Side-chain edits in a minibinder against a bacterial type II PKS cyclase

Target, type II polyketide synthase (PKS) cyclase: MHTTLIVARHLPGSEGEIARLFAASDATGLPAEIGVHTRKLFTFHDVYIHLVESPAPVGAAIDKAHGNPEFQRLSTALDAYIQPFAGSWGTAERASARQFYQWERGRGVVLAPQADPGR

Starting binder, 88 residues: EDLLNMSKKQLKQFEKDFKKLEKNPDDDEMFRNFLRKYFGGDDDSEEAMARKAARLHARLAEEGDPNSKLLRILKNVPKMYMEFRRRQ

The site comprised a strand and loop of the target (R9 to G13), the adjoining helix (E17, R20, L21), and a second helix with its trailing loop (R73 to Q83). Binder helix 3 laid A54, H57, A58 and A61 against target T76, A77, A80 and Y81, while binder E62 formed a salt bridge with target R20. Binder helix 4 gathered P78, Y81 and M82 around target L11. Both chains had a tyrosine at position 81.

All structures and changes in binding described here were computed, not measured. Edits refer to the binder, and each candidate was made from and compared with the baseline, the best design up to that point.

(1) R55→K/R86→K was predicted to leave binding about unchanged. K55 kept the arginine's contact with target E17 and its backbone hydrogen bond to target Y81, and K86 still placed a positive charge near target R9. Both edits preserved charge and a long, flexible side chain, which may explain the tolerance despite some shifts in neighboring contacts. The starting design remained the baseline.

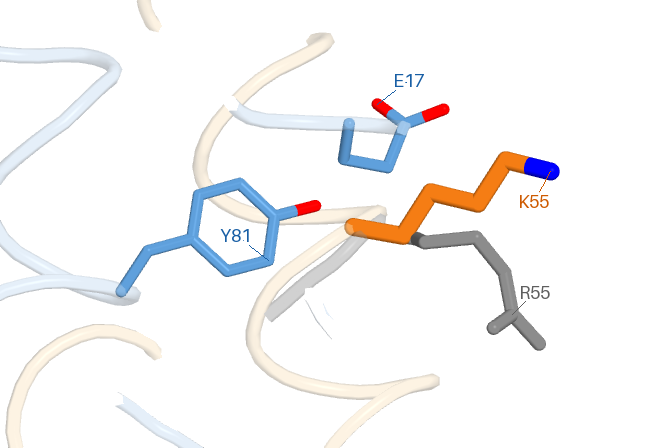
R55→K with target E17 and Y81, showing the old side chain in gray, the new one in orange and target residues in blue. In every panel, a dashed line is a polar contact in that particular model; the description keeps to bonds found in a majority of the models.

(2) Q10→E/K79→H was predicted to strengthen binding. In helix 4, K79 had only rested against target Q83, whereas H79 also hydrogen-bonded to the backbone of target D79 and I82. Binder E83 gained a hydrogen bond to target Q83, although helix 3 lost its backbone bonds to target Y81. Position 10, in helix 1, made no lasting contact in either form, so the histidine was the likelier contributor, though it was not tested alone. Both edits were carried forward.

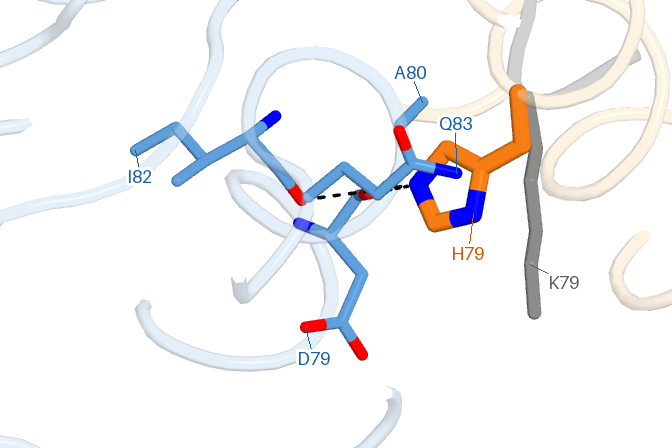
K79→H with target D79, A80, I82 and Q83.

(3) R55→Q/M82→K gave a large predicted loss. M82 had nestled against target H10, L11 and Q83, but K82 held no stable contact, plausibly because a charged tip is costly to bury beside a leucine. Q55 only grazed target E17 and Y81, and binder E47 and R51 lost packing against the target loop. The baseline was retained.

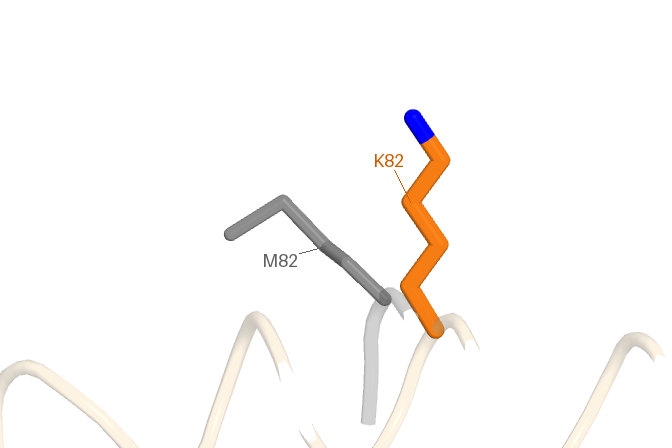
M82→K, with the old binder laid onto the new pose and no target residue near enough to be drawn.

(4) E62→R/M82→F was predicted to destabilize the complex severely. No reliable binding pose emerged, so the new contacts could not be assessed. An arginine in place of E62 would face target R20 with a like charge, and a rigid ring might fit poorly where M82 had lain, but neither explanation could be singled out. The candidate was dropped.

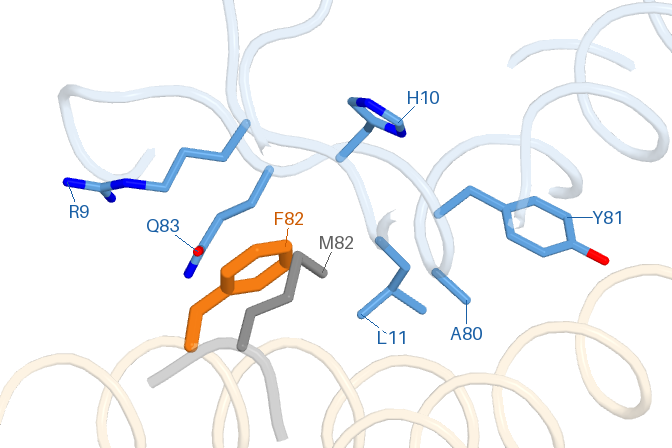
M82→F with target R9, H10, L11, A80, Y81 and Q83.

(5) H57→Y/N76→R was predicted to weaken binding. Y57 kept the histidine's contacts with target T76 and A80 and added D79, while R76 merely brushed target Q83, where the asparagine had made no lasting contact. However, binder A58 lost target Y81, and binder A61 lost target T76 and A77. The larger ring may have propped helix 3 away from the surface. Neither edit was kept.

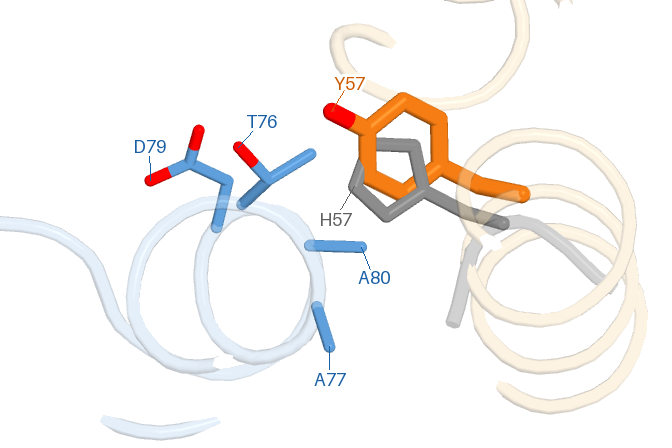
H57→Y with target T76, A77, D79 and A80.

(6) For A58→V/E62→D, the outcome was a predicted loss. V58 touched target A77 as well as Y81, but the adjacent turn of the binder helix lost the contact between A61 and target A77. The shorter D62 gave up target R20 and L21 and only skimmed R73. Crowding by the branched valine, unreplaced contacts at position 62, or both could have been responsible. The baseline stood.

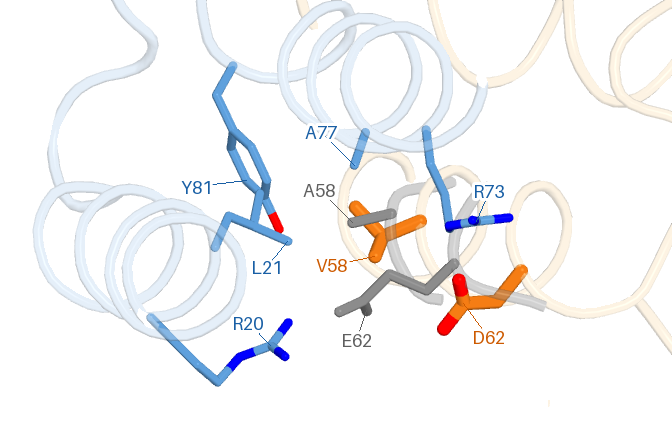
A58→V/E62→D with target R20, L21, R73, A77 and Y81.

(7) E47→L/Y81→F was predicted to impair binding. L47 kept the glutamate's contact with target P12 and added L11, and F81 lay against target L11 as the tyrosine had. The contacts did not explain why this more hydrophobic pair fared worse. It was not carried forward.

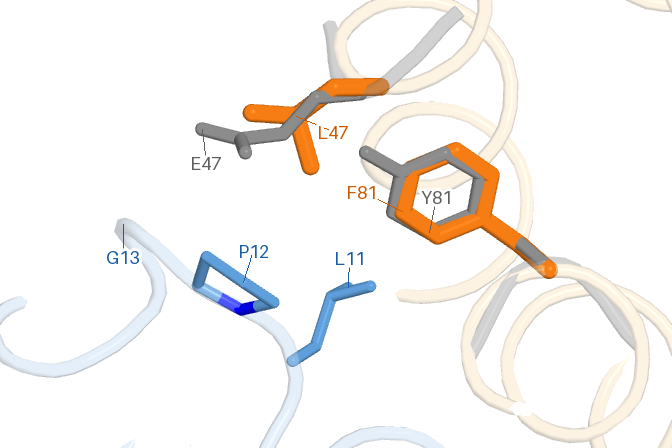
E47→L/Y81→F with target L11, P12 and G13.

(8) L71→V/R85→E was predicted to weaken binding greatly. V71 lost the leucine's marginal contact with target T76, and E85 lost the arginine's packing against target P12. The charge reversal may have been unfavorable near target D46, and the smaller valine may have disturbed the binder's own packing; the lost contacts alone hardly accounted for so large an effect. Both edits were discarded.

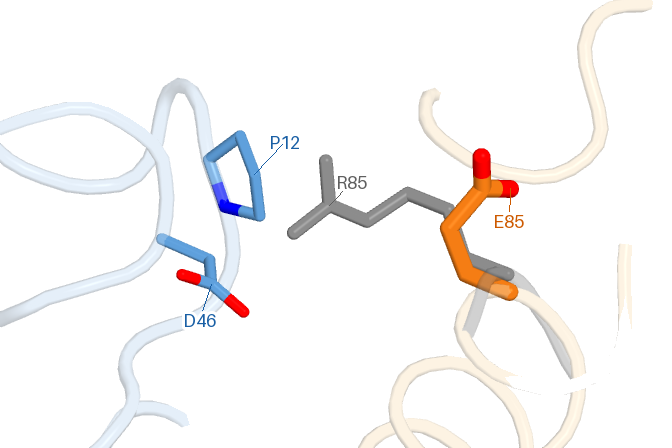
R85→E with target P12 and D46.

(9) With L21→A/E62→M, predicted binding was essentially the same. M62 gave up the salt bridge to target R20 but lay across target L21, R73 and A77, and binder A58 also reached A77. Nonpolar packing apparently made up for the lost ion pair. Binder position 21, in helix 1, had no persistent target contact before or after. The baseline did not change.

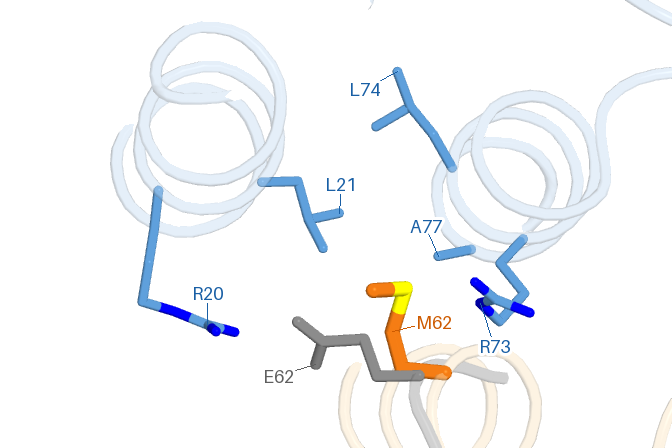
E62→M with target R20, L21, R73, L74 and A77.

(10) H57→Y/A58→L was predicted to destabilize the complex. Y57 hydrogen-bonded to the backbone of target T76 and touched D79 and A80, while L58 met target L21 and A77 instead of Y81. Binder A61 again lost target T76 and A77, and binder E62 lost its salt bridge. As in candidates 5 and 6, added bulk at position 57 or 58 seemed to displace contacts farther along helix 3. The edits were set aside.

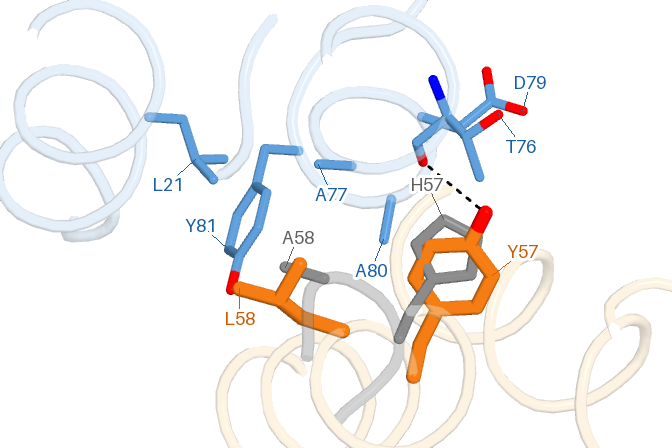
H57→Y/A58→L with target L21, T76, A77, D79, A80 and Y81.

(11) R55→N/E62→M produced a predicted gain. N55 exchanged the arginine's contact with target E17 for a hydrogen bond to target Y81. M62 again traded the salt bridge for packing across target L21, R73 and A77, with binder A58 also reaching A77. Because M62 had appeared in the neutral candidate 9, the short amide of N55 probably mattered, although that comparison also involved L21→A. This candidate became the baseline.

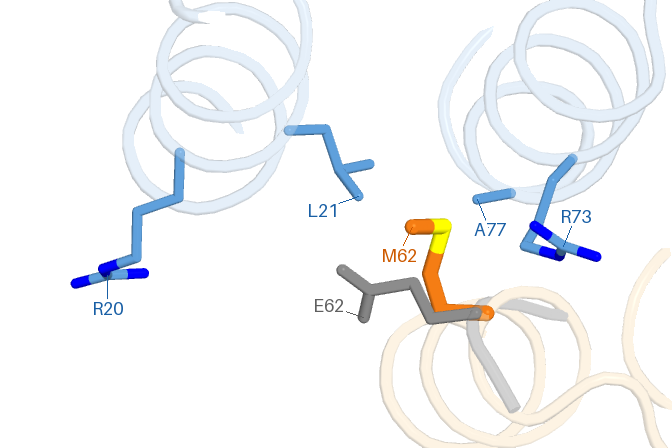
E62→M with target R20, L21, R73 and A77.

(12) E47→F/R86→Y was predicted to impair binding severely. F47 added target L11 to its contact with P12. Y86 removed the like charge beside target R9 and lay against R9 and D46, but lacked the arginine's hydrogen bond to target Q83. Binder R51 gave up its hold on target P12 and G13 and paired with E17, and binder P78 lost target L11. The rings may thus have upset the fit around the loop. Neither was adopted.

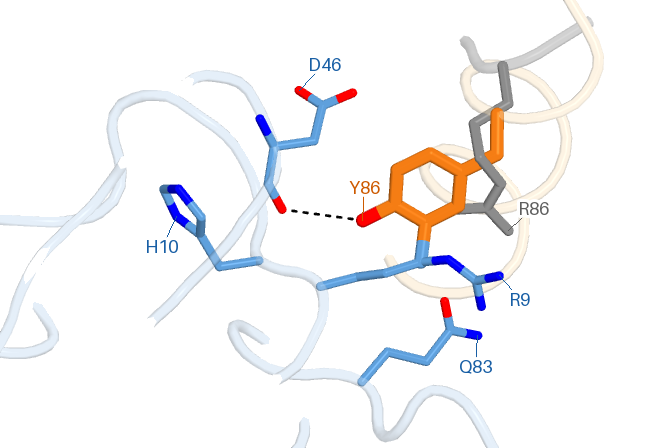
R86→Y with target R9, H10, D46 and Q83.

(13) A61→V/I73→T made no clear difference to predicted binding. V61 retained target T76 and A77 and added packing and a backbone hydrogen bond to R73, while binder position 73 stayed out of the interface. Binder A58 lost target A77 and binder P78 lost target L11, perhaps offsetting the additions. Position 61 appeared to have room for valine, but the baseline was kept.

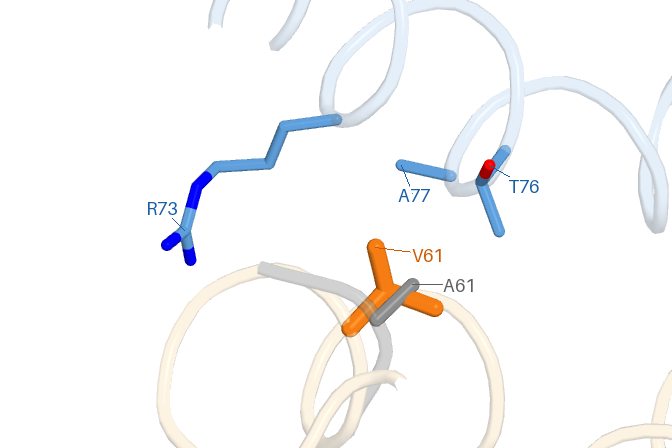
A61→V with target R73, T76 and A77.

(14) N55→S/M82→F led to a large predicted loss. S55 scarcely reached target Y81 and lacked the asparagine's hydrogen bond. F82 touched the same target residues as M82 in this baseline (R9, H10, L11 and Q83), yet binder H79 and E83 lost their hydrogen bonds to target I82 and Q83, respectively. The ring may have shifted its neighbors, and new salt bridges to target D79 and D46 evidently did not compensate. The candidate was dropped.

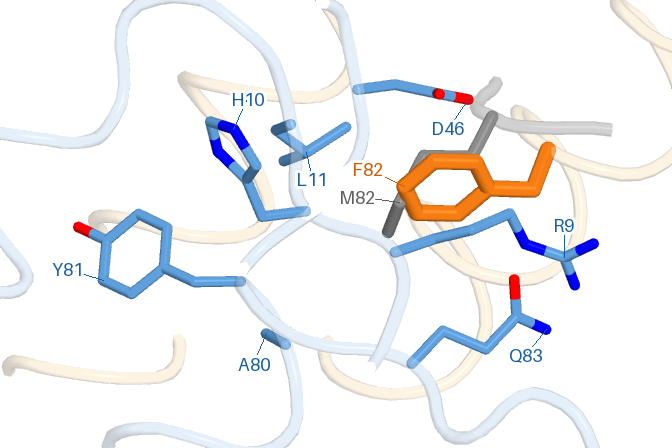
M82→F with target R9, H10, L11, D46, A80, Y81 and Q83.

(15) R51→Y/M82→R was predicted to weaken binding sharply. Y51 stayed on the target loop, hydrogen-bonding to the backbone of G13 instead of P12. R82 bonded to target Q83 but forfeited the methionine's packing and brought a positive charge close to target R9. Binder H79 and E83 lost the same bonds as in candidate 14. Together with candidate 3, this suggested that position 82 was a poor place for a cation. The baseline was retained.

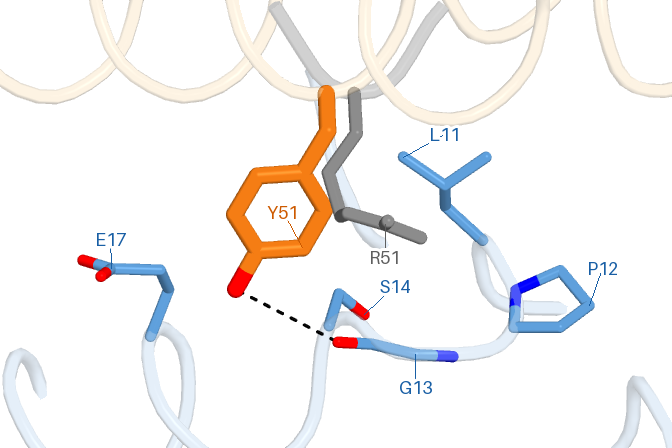
R51→Y with target L11, P12, G13, S14 and E17.

(16) L74→T/E83→Q was predicted to be roughly neutral. T74, like the leucine, made only glancing contact with target A80. Binder Q83 lost the glutamate's hydrogen bond to target Q83, while binder H57 gained one to the backbone of target T76. The bond from E83 therefore seemed dispensable, or at least replaceable. The edits were not carried forward.

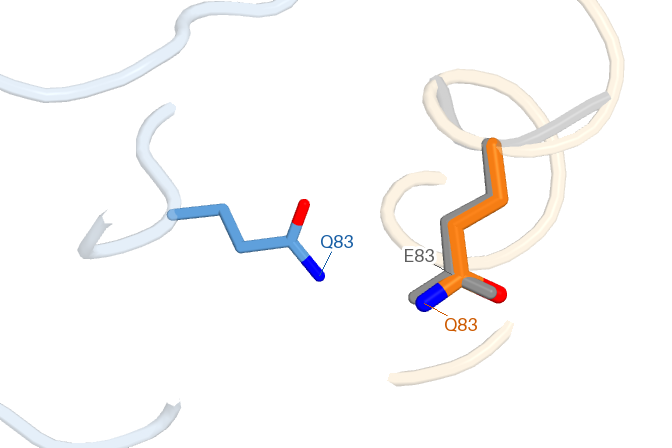
Binder E83→Q with target Q83.

(17) H57→K/M82→W was predicted to destabilize the complex greatly. The binder could not be placed on the target with confidence. Tryptophan may have been too large for the methionine's place beside target R9 to L11, and lysine may have replaced the histidine ring poorly against target T76 and A80, but no contacts were available to check either idea. The baseline stood.

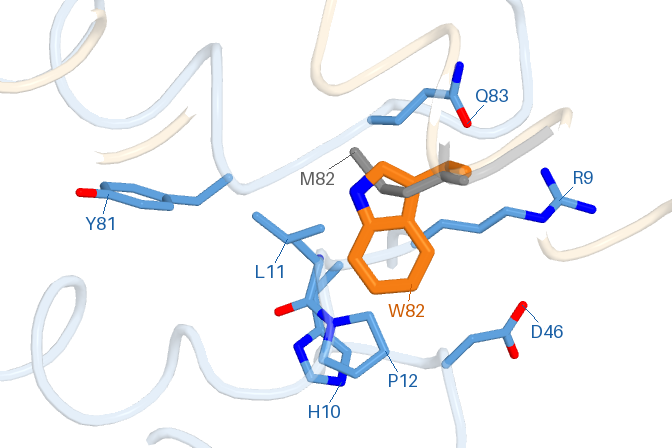
M82→W, with the candidate laid onto the earlier design's pose, beside target R9, H10, L11, P12, D46, Y81 and Q83.

(18) For A50→D/Y81→E, the predicted loss was large, and the binding pose was uncertain. In the baseline, binder Y81 had pressed against target L11 and binder A50 had just reached it. Carboxylates at these positions would be expected to suit a nonpolar leucine poorly, and might also have disturbed the packing between helices 3 and 4. Neither edit was kept.

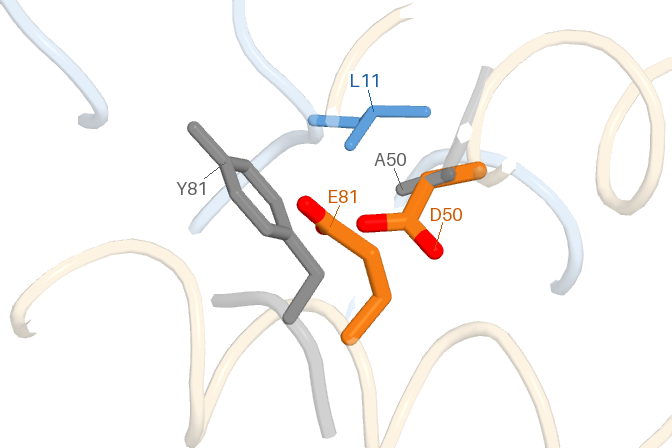
Y81→E/A50→D with target L11.

The best design overall was candidate 11, carrying Q10→E/R55→N/E62→M/K79→H relative to the start. It was predicted to bind more strongly than the starting design, with a confidently modelled interface.

Final binder: EDLLNMSKKELKQFEKDFKKLEKNPDDDEMFRNFLRKYFGGDDDSEEAMARKAANLHARLAMEGDPNSKLLRILKNVPHMYMEFRRRQ

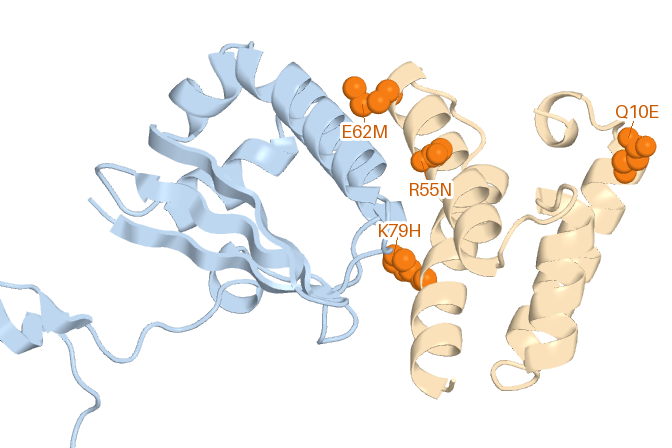
The final complex, with the target in pale blue, the binder in pale orange and the side chains that differ from the start as orange spheres.

Because every candidate carried two edits, preferences at single positions remained inferences. The predictions favored a largely nonpolar cluster around target L11, formed by binder P78, Y81 and M82, with binder R51 hydrogen-bonded to the loop backbone and binder E47 and R85 against target P12. The most consistent preference was for flexible, uncharged methionine at position 82: every candidate with lysine, arginine, phenylalanine or tryptophan there showed a large predicted loss.

Along helix 3, the predictions favored a close fit of A54, H57, A58 and a small residue at 61 against target T76, A77, A80 and Y81. Position 62 was best served by a side chain long enough to reach target L21, either methionine or glutamate. The predicted gains came with compact hydrogen-bonding side chains, N55 toward target Y81 and H79 toward the backbone of target D79 and I82. The predictions disfavored extra bulk at binder positions 57 and 58, acidic residues at 50, 81 and 85, and large hydrophobic residues at 47. New contacts at an edited position were no assurance of a predicted gain, particularly when neighboring residues lost theirs.